# Tuning a nanobody against a DUF3718 domain-containing protein

The target was a DUF3718 domain-containing protein from Gammaproteobacteria. Its site was largely helical, with aromatic and other nonpolar side chains lying among charged ones and stretches of loop. All complexes here were modelled, and all binding outcomes are predictions rather than measurements.

Target sequence: MNIPKNRAARNLLLVAATCSLLMACNSSTQDEQLAWINDWDSFARYEQKMEMLNNCFKQANVRSMSEEMSAKQQRTFNSCELNSIVEIAEDEGIYLDAELLQANIIQL

Starting nanobody (VHH): QVQLVESGGGSVQAGGSLRLSCAASGSISSFNATAWFRQAPGKGREGVAVIYRRRFFADAVKGRFTISQDNAKNTLYLQMNSLKPEDTAMYYCAAASKDIDLGGPFDEESYDYWGQGTQVTVSS

Numbering runs sequentially along each chain and follows no antibody scheme. Mutations always refer to the nanobody.

The starting design engaged the target mainly through CDR2, residues 52 to 57. From CDR3, P105 rested on target Y46 and F106 on target F43, while framework K62 formed a salt bridge with target D39. Each mutant was built on, and compared with, the best design so far, called the baseline.

## F56→M

Judged against the baseline, F56→M greatly diminished predicted binding. The CDR2 phenylalanine had rested against target Y46 and K49, whereas the mutant could not be placed reliably on the target. Methionine is also hydrophobic, so this spot may need the flat, rigid face of a ring.

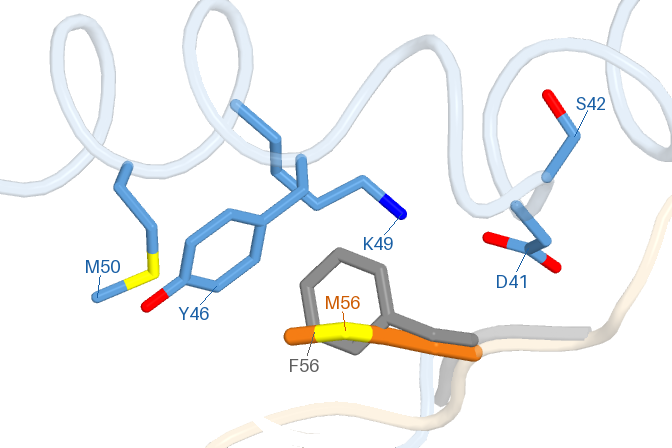
F56→M overlaid on the earlier pose near target Y46 and K49, with the old side chain gray, the new one orange and target residues blue. The close-ups each come from a single predicted structure, whose polar contacts are dashed; the text follows the consensus of the predictions, so the two can differ.

## F106→W

With F106→W, the nanobody was expected to bind far less tightly. F106 in CDR3 had leaned on target F43, and with tryptophan no dependable complex emerged. The larger double ring may have been hard to accommodate.

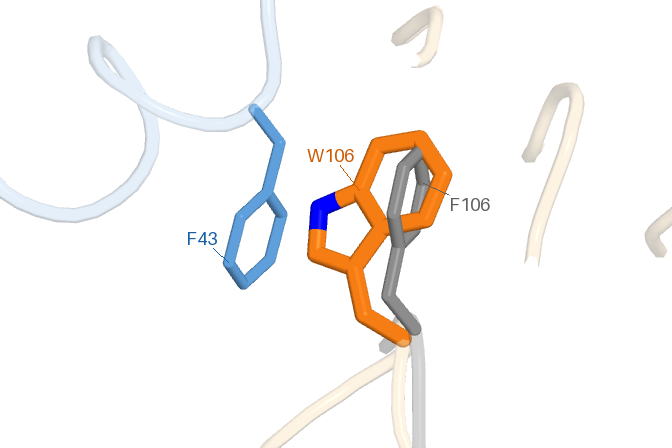
F106→W overlaid on the earlier pose, beside target F43.

## F106→Y

Mutant F106→Y was predicted to be strongly affinity-lowering. Tyrosine adds only a hydroxyl to the ring that had met target F43, yet the binding pose became uncertain. Both mutations here had enlarged the side chain, which hinted at limited room.

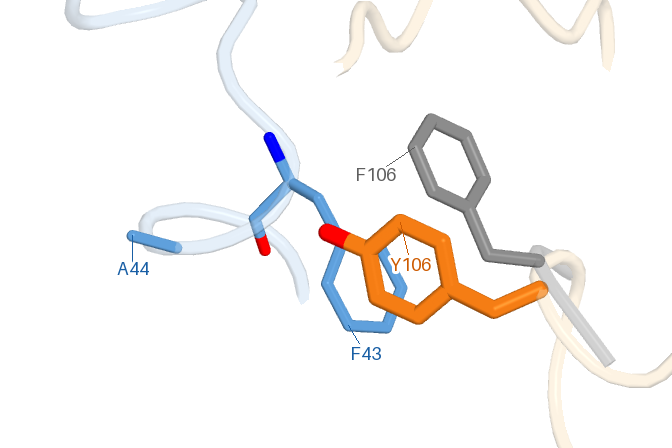
F106→Y overlaid on the earlier pose, with target F43 and A44.

## R53→L

Next came R53→L, which badly hurt modelled binding. This CDR2 arginine had lain against target F57 and M65 and hydrogen-bonded to the M65 backbone. The mutant found no convincing pose. Leucine suits nonpolar neighbours, but it cannot make that bond and may have been too short to compensate.

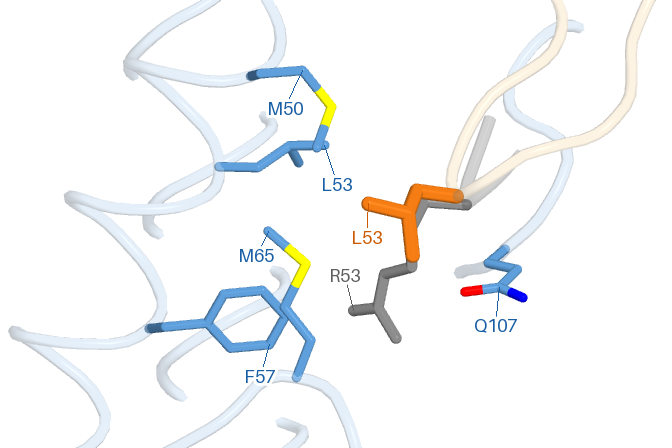
R53→L overlaid on the earlier pose, near target L53, F57 and M65.

## F57→M

For F57→M, the prediction was highly unfavorable. The nanobody's F57, in CDR2, had formed backbone-to-backbone hydrogen bonds with target D41 and F43 while resting against D41. The mutant's placement was unreliable. Methionine has the same backbone groups, so the ring probably helped hold this segment in position.

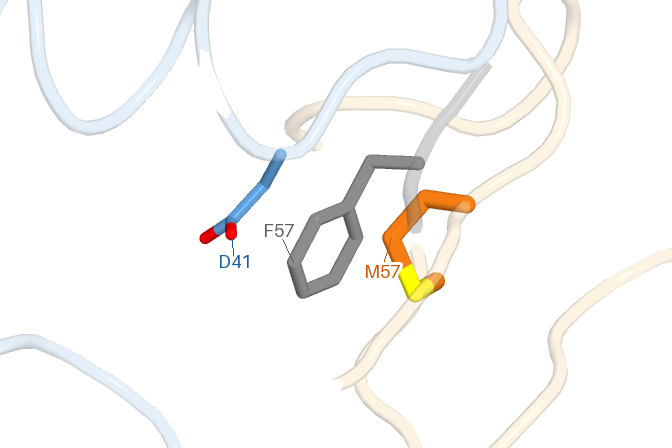
F57→M beside target D41.

## P105→I

Relative to the baseline, P105→I sharply weakened predicted binding. The CDR3 proline had sat against target Y46, and isoleucine left the complex poorly defined. Proline both fits well against aromatic rings and restricts its own backbone, and either property may have been missed.

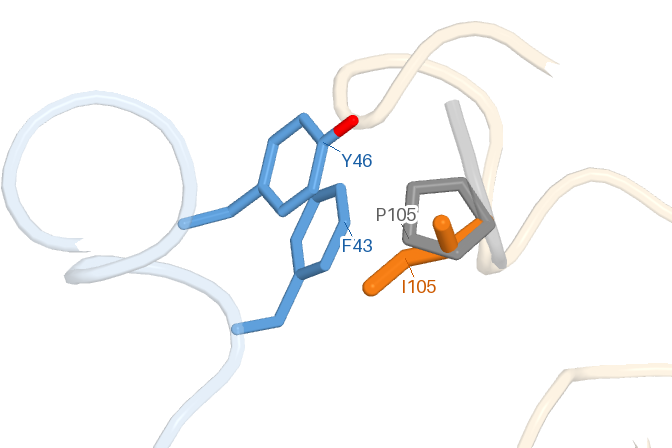
P105→I overlaid on the earlier pose, with target F43 and Y46.

## F31→L and F57→Y

With F31→L and F57→Y together, much weaker binding was expected. F31 in CDR1 had made no lasting contact with the target, while the nanobody's F57 had paired with the backbone of target D41 and F43. No trustworthy pose remained. A residue outside the interface can still shape the binding loops, so neither mutation could be blamed individually.

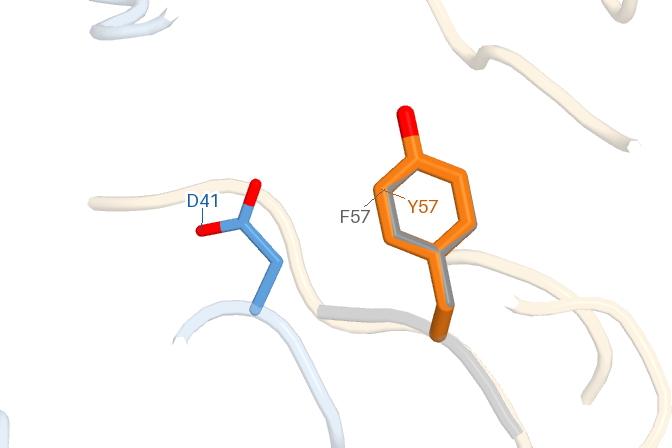
F57→Y overlaid on the earlier pose, next to target D41.

## R54→Q

Mutant R54→Q was computed to lower affinity by a wide margin. R54 in CDR2 had run along target K49 and L53 and formed a salt bridge with target E81. The mutant did not dock convincingly. Glutamine is shorter and neutral, so losing the charge pair was a likely cause.

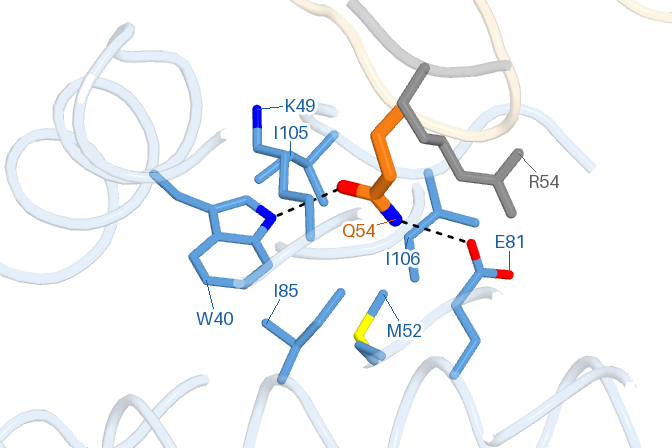
R54→Q among target residues including K49, E81 and I85.

## R55→D

Then came R55→D, which severely harmed predicted binding. This CDR2 arginine had hydrogen-bonded to the backbone of target N104, and the mutant's pose was unresolved. Aspartate lacks arginine's reach and hydrogen-bond donors, and its charge may have been unwelcome near target D41.

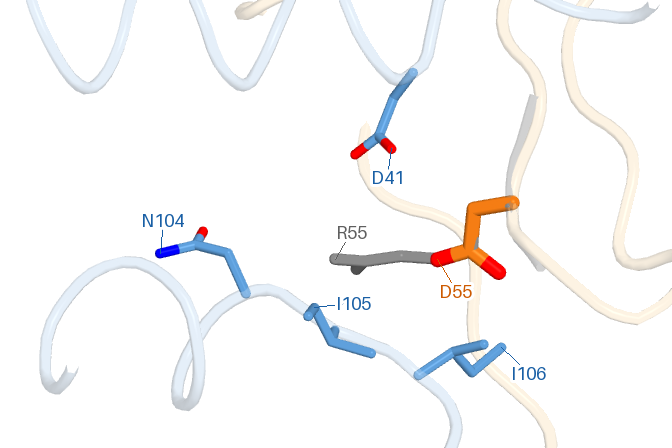
R55→D overlaid on the earlier pose, with target D41, N104, I105 and I106.

## R53→F and R54→H

For R53→F combined with R54→H, the modelled effect was very unfavorable. R53 had contacted target F57 and M65, and R54 had supplied the salt bridge to target E81. With both replaced, no credible complex formed. Short, mostly neutral histidine is a poor substitute in a salt bridge, but the pair could not reveal what each mutation did alone.

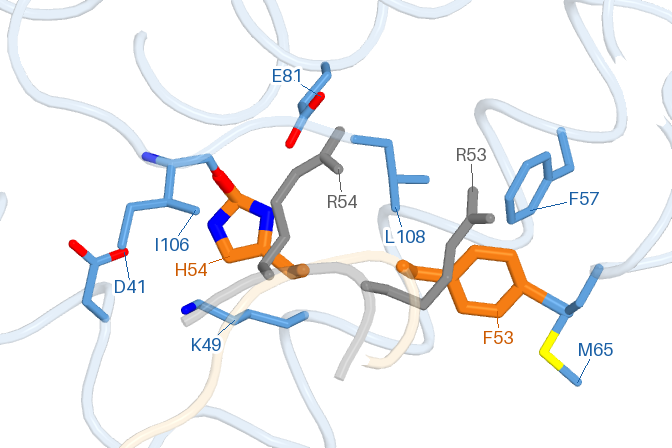
R53→F and R54→H, with target residues including K49, F57, M65 and E81.

## F57→Y and F106→E

Judged against the baseline, F57→Y with F106→E improved predicted binding. Y57 kept the backbone hydrogen bonds to target D41 and F43 and still rested on D41. E106 lay against target F43 as the phenylalanine had, presumably through the nonpolar part of its side chain. Framework K62 also gained a packing contact with target D39.

Tyrosine preserved the ring that methionine had lacked, and glutamate was slimmer and more flexible than the aromatics tried at 106. Both are plausible reasons for a good fit, but neither mutation was tested alone. The pair was carried forward as the new baseline.

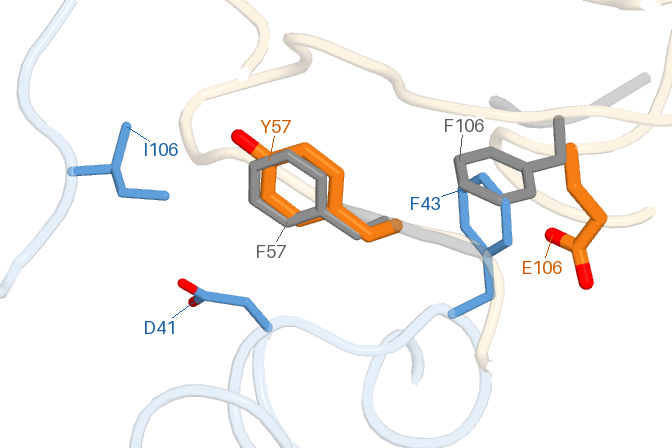
F57→Y and F106→E with target D41, F43 and I106.

## R53→D

With R53→D, the nanobody was expected to bind far more weakly. In the new baseline, R53 lay against target M65, and aspartate left no well-defined pose. A short, charged side chain would be costly to bury among these mostly nonpolar neighbours.

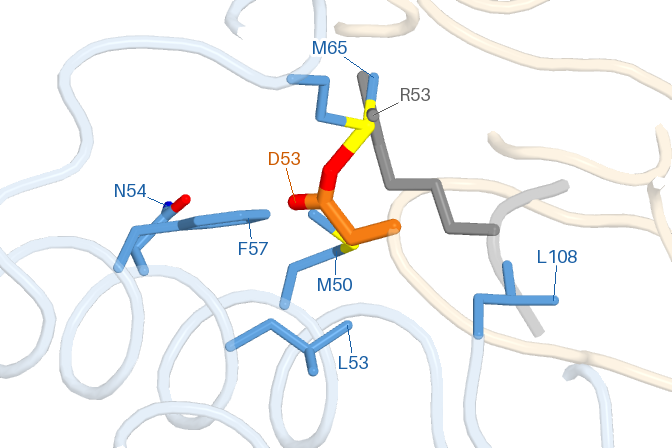
R53→D near target M50, L53, F57 and M65.

## D59→Y

Mutant D59→Y was predicted to be strongly affinity-lowering. D59 in CDR2 had sat close to the like charge of target D39, while tyrosine made no persistent target contact. Removing a repulsion might have seemed helpful, and the contacts did not explain the loss.

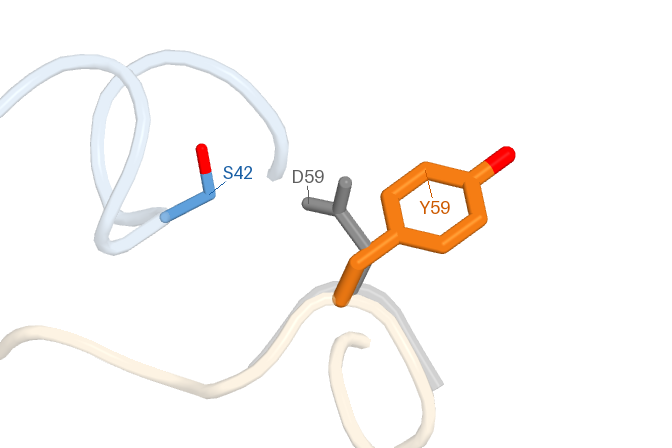
D59→Y near target S42.

## R55→T and E106→F

The next mutant paired R55→T with E106→F, and predicted binding suffered greatly. R55 had only grazed target D41, K49, Q107 and L108, while E106 had rested on target F43. The mutant could not be positioned with confidence. Shortening residue 55 had also gone poorly with aspartate, but the return to phenylalanine at 106 may have contributed too.

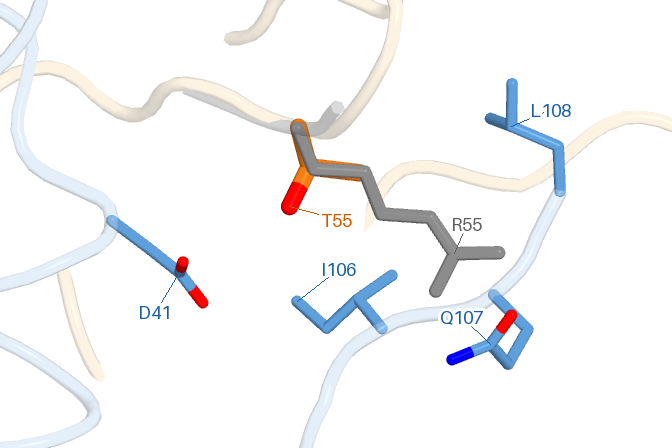
R55→T overlaid on the earlier pose, with target D41, I106, Q107 and L108.

## R53→F

For R53→F alone, the prediction was favorable. Where arginine had met just target M65, phenylalanine nestled among target L53, F57, M65 and F77, although the nanobody's R54 lost its contact with L53. A broad ring probably filled this hydrophobic pocket in a way that leucine and aspartate could not.

The result cast suspicion on R54→H in the earlier pair, though the baseline had also changed since then. R53→F was carried forward.

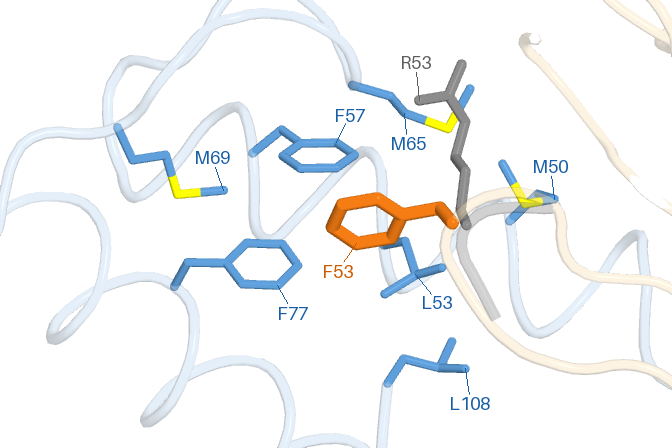
R53→F among target residues including L53, F57, M65 and F77.

## F56→D

Compared with that baseline, F56→D greatly reduced computed binding. F56 had been lodged against target F43, Y46 and K49, and the mutant had no reliable pose. Aspartate could in principle pair with the lysine, but as with methionine, the loss of the ring seemed to dominate.

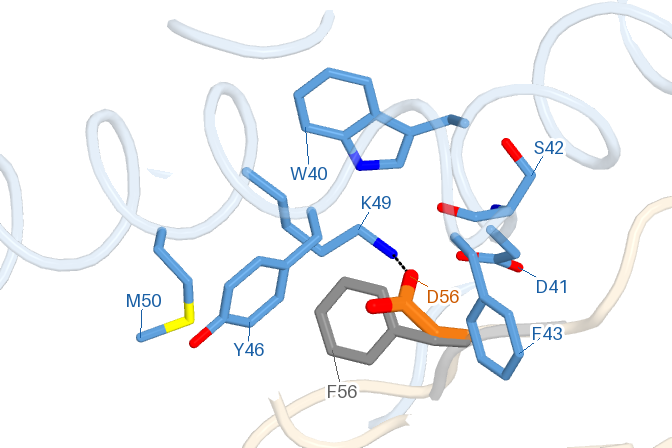
F56→D with target residues including F43, Y46 and K49.

## Y52→V

With Y52→V, the nanobody was expected to bind about as tightly as before. The CDR2 tyrosine had touched target Y46, M50 and M65, and valine kept Y46 and M50. Elsewhere, the nanobody's R54 regained target L53, its F56 reached M50 and its I100 met Y46. These adjustments may have offset the smaller side chain. With no clear gain, the baseline retained Y52.

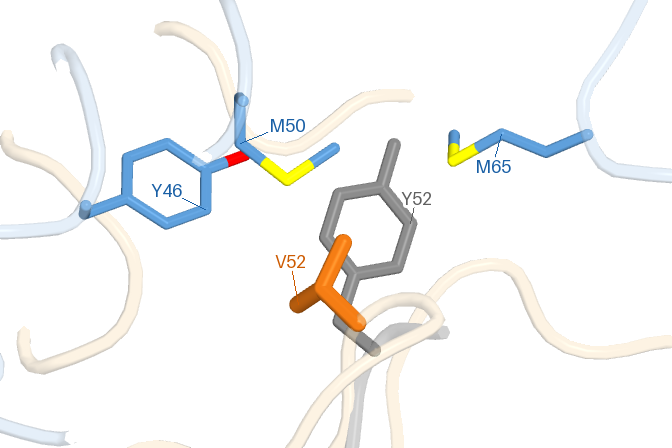
Y52→V with target Y46, M50 and M65.

## D101→M

Mutant D101→M was predicted to be affinity-enhancing. D101 in CDR3 had no regular contact with the target, and methionine only brushed target Y46 and N54. Meanwhile, the nanobody's R55 gained a hydrogen bond to the backbone of target Q107. Removing a charge near a nonpolar surface may have helped, though such light contact did not fully explain the gain. The mutation was kept.

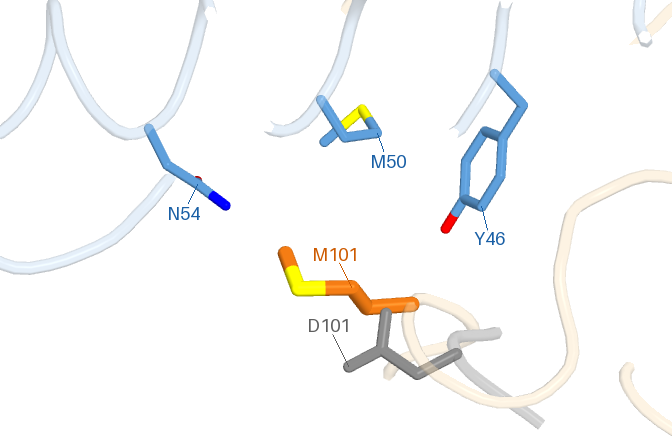
D101→M with target Y46, M50 and N54.

## The resulting design

The best design carried R53→F, F57→Y, D101→M and F106→E. Its interface was modelled with confidence, and its predicted binding was far better than that of the starting nanobody.

Final sequence: QVQLVESGGGSVQAGGSLRLSCAASGSISSFNATAWFRQAPGKGREGVAVIYFRRFYADAVKGRFTISQDNAKNTLYLQMNSLKPEDTAMYYCAAASKDIMLGGPEDEESYDYWGQGTQVTVSS

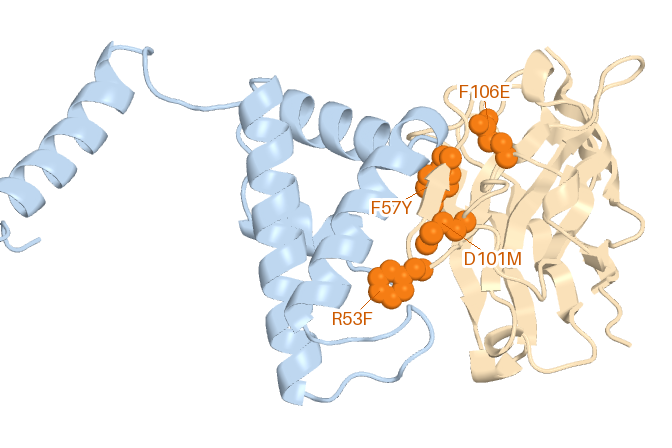
The whole final complex, with the target pale blue, the nanobody pale orange and side chains that differ from the start as orange spheres.

## What this target wants from a binder

The predictions favored an interface carried by CDR2, with aromatic rings in specific places. Phenylalanine at 53 suited the pocket of target L53, F57, M65 and F77, and phenylalanine at 56 suited target F43, Y46 and K49. At 57, they favored a ring alongside the backbone pairing with target D41 and F43. Position 52 was more tolerant, accepting valine as well as tyrosine.

Long, positive side chains were favored around this core. R54 formed a salt bridge with target E81, R55 reached target Q107 and L108, and framework K62 paired with target D39.

In CDR3, the models preferred proline at 105 against target F43 and Y46, and methionine over aspartate at 101. Glutamate at 106 was favored in combination with Y57.

The predictions argued against aspartate at 53, 55 or 56, leucine at 53, methionine at 56 or 57, shorter replacements for R54 or R55, larger rings at 106, and tyrosine at 59. Hydrophobicity alone was not enough: each side chain also seemed to need the right shape and reach for its patch of the target.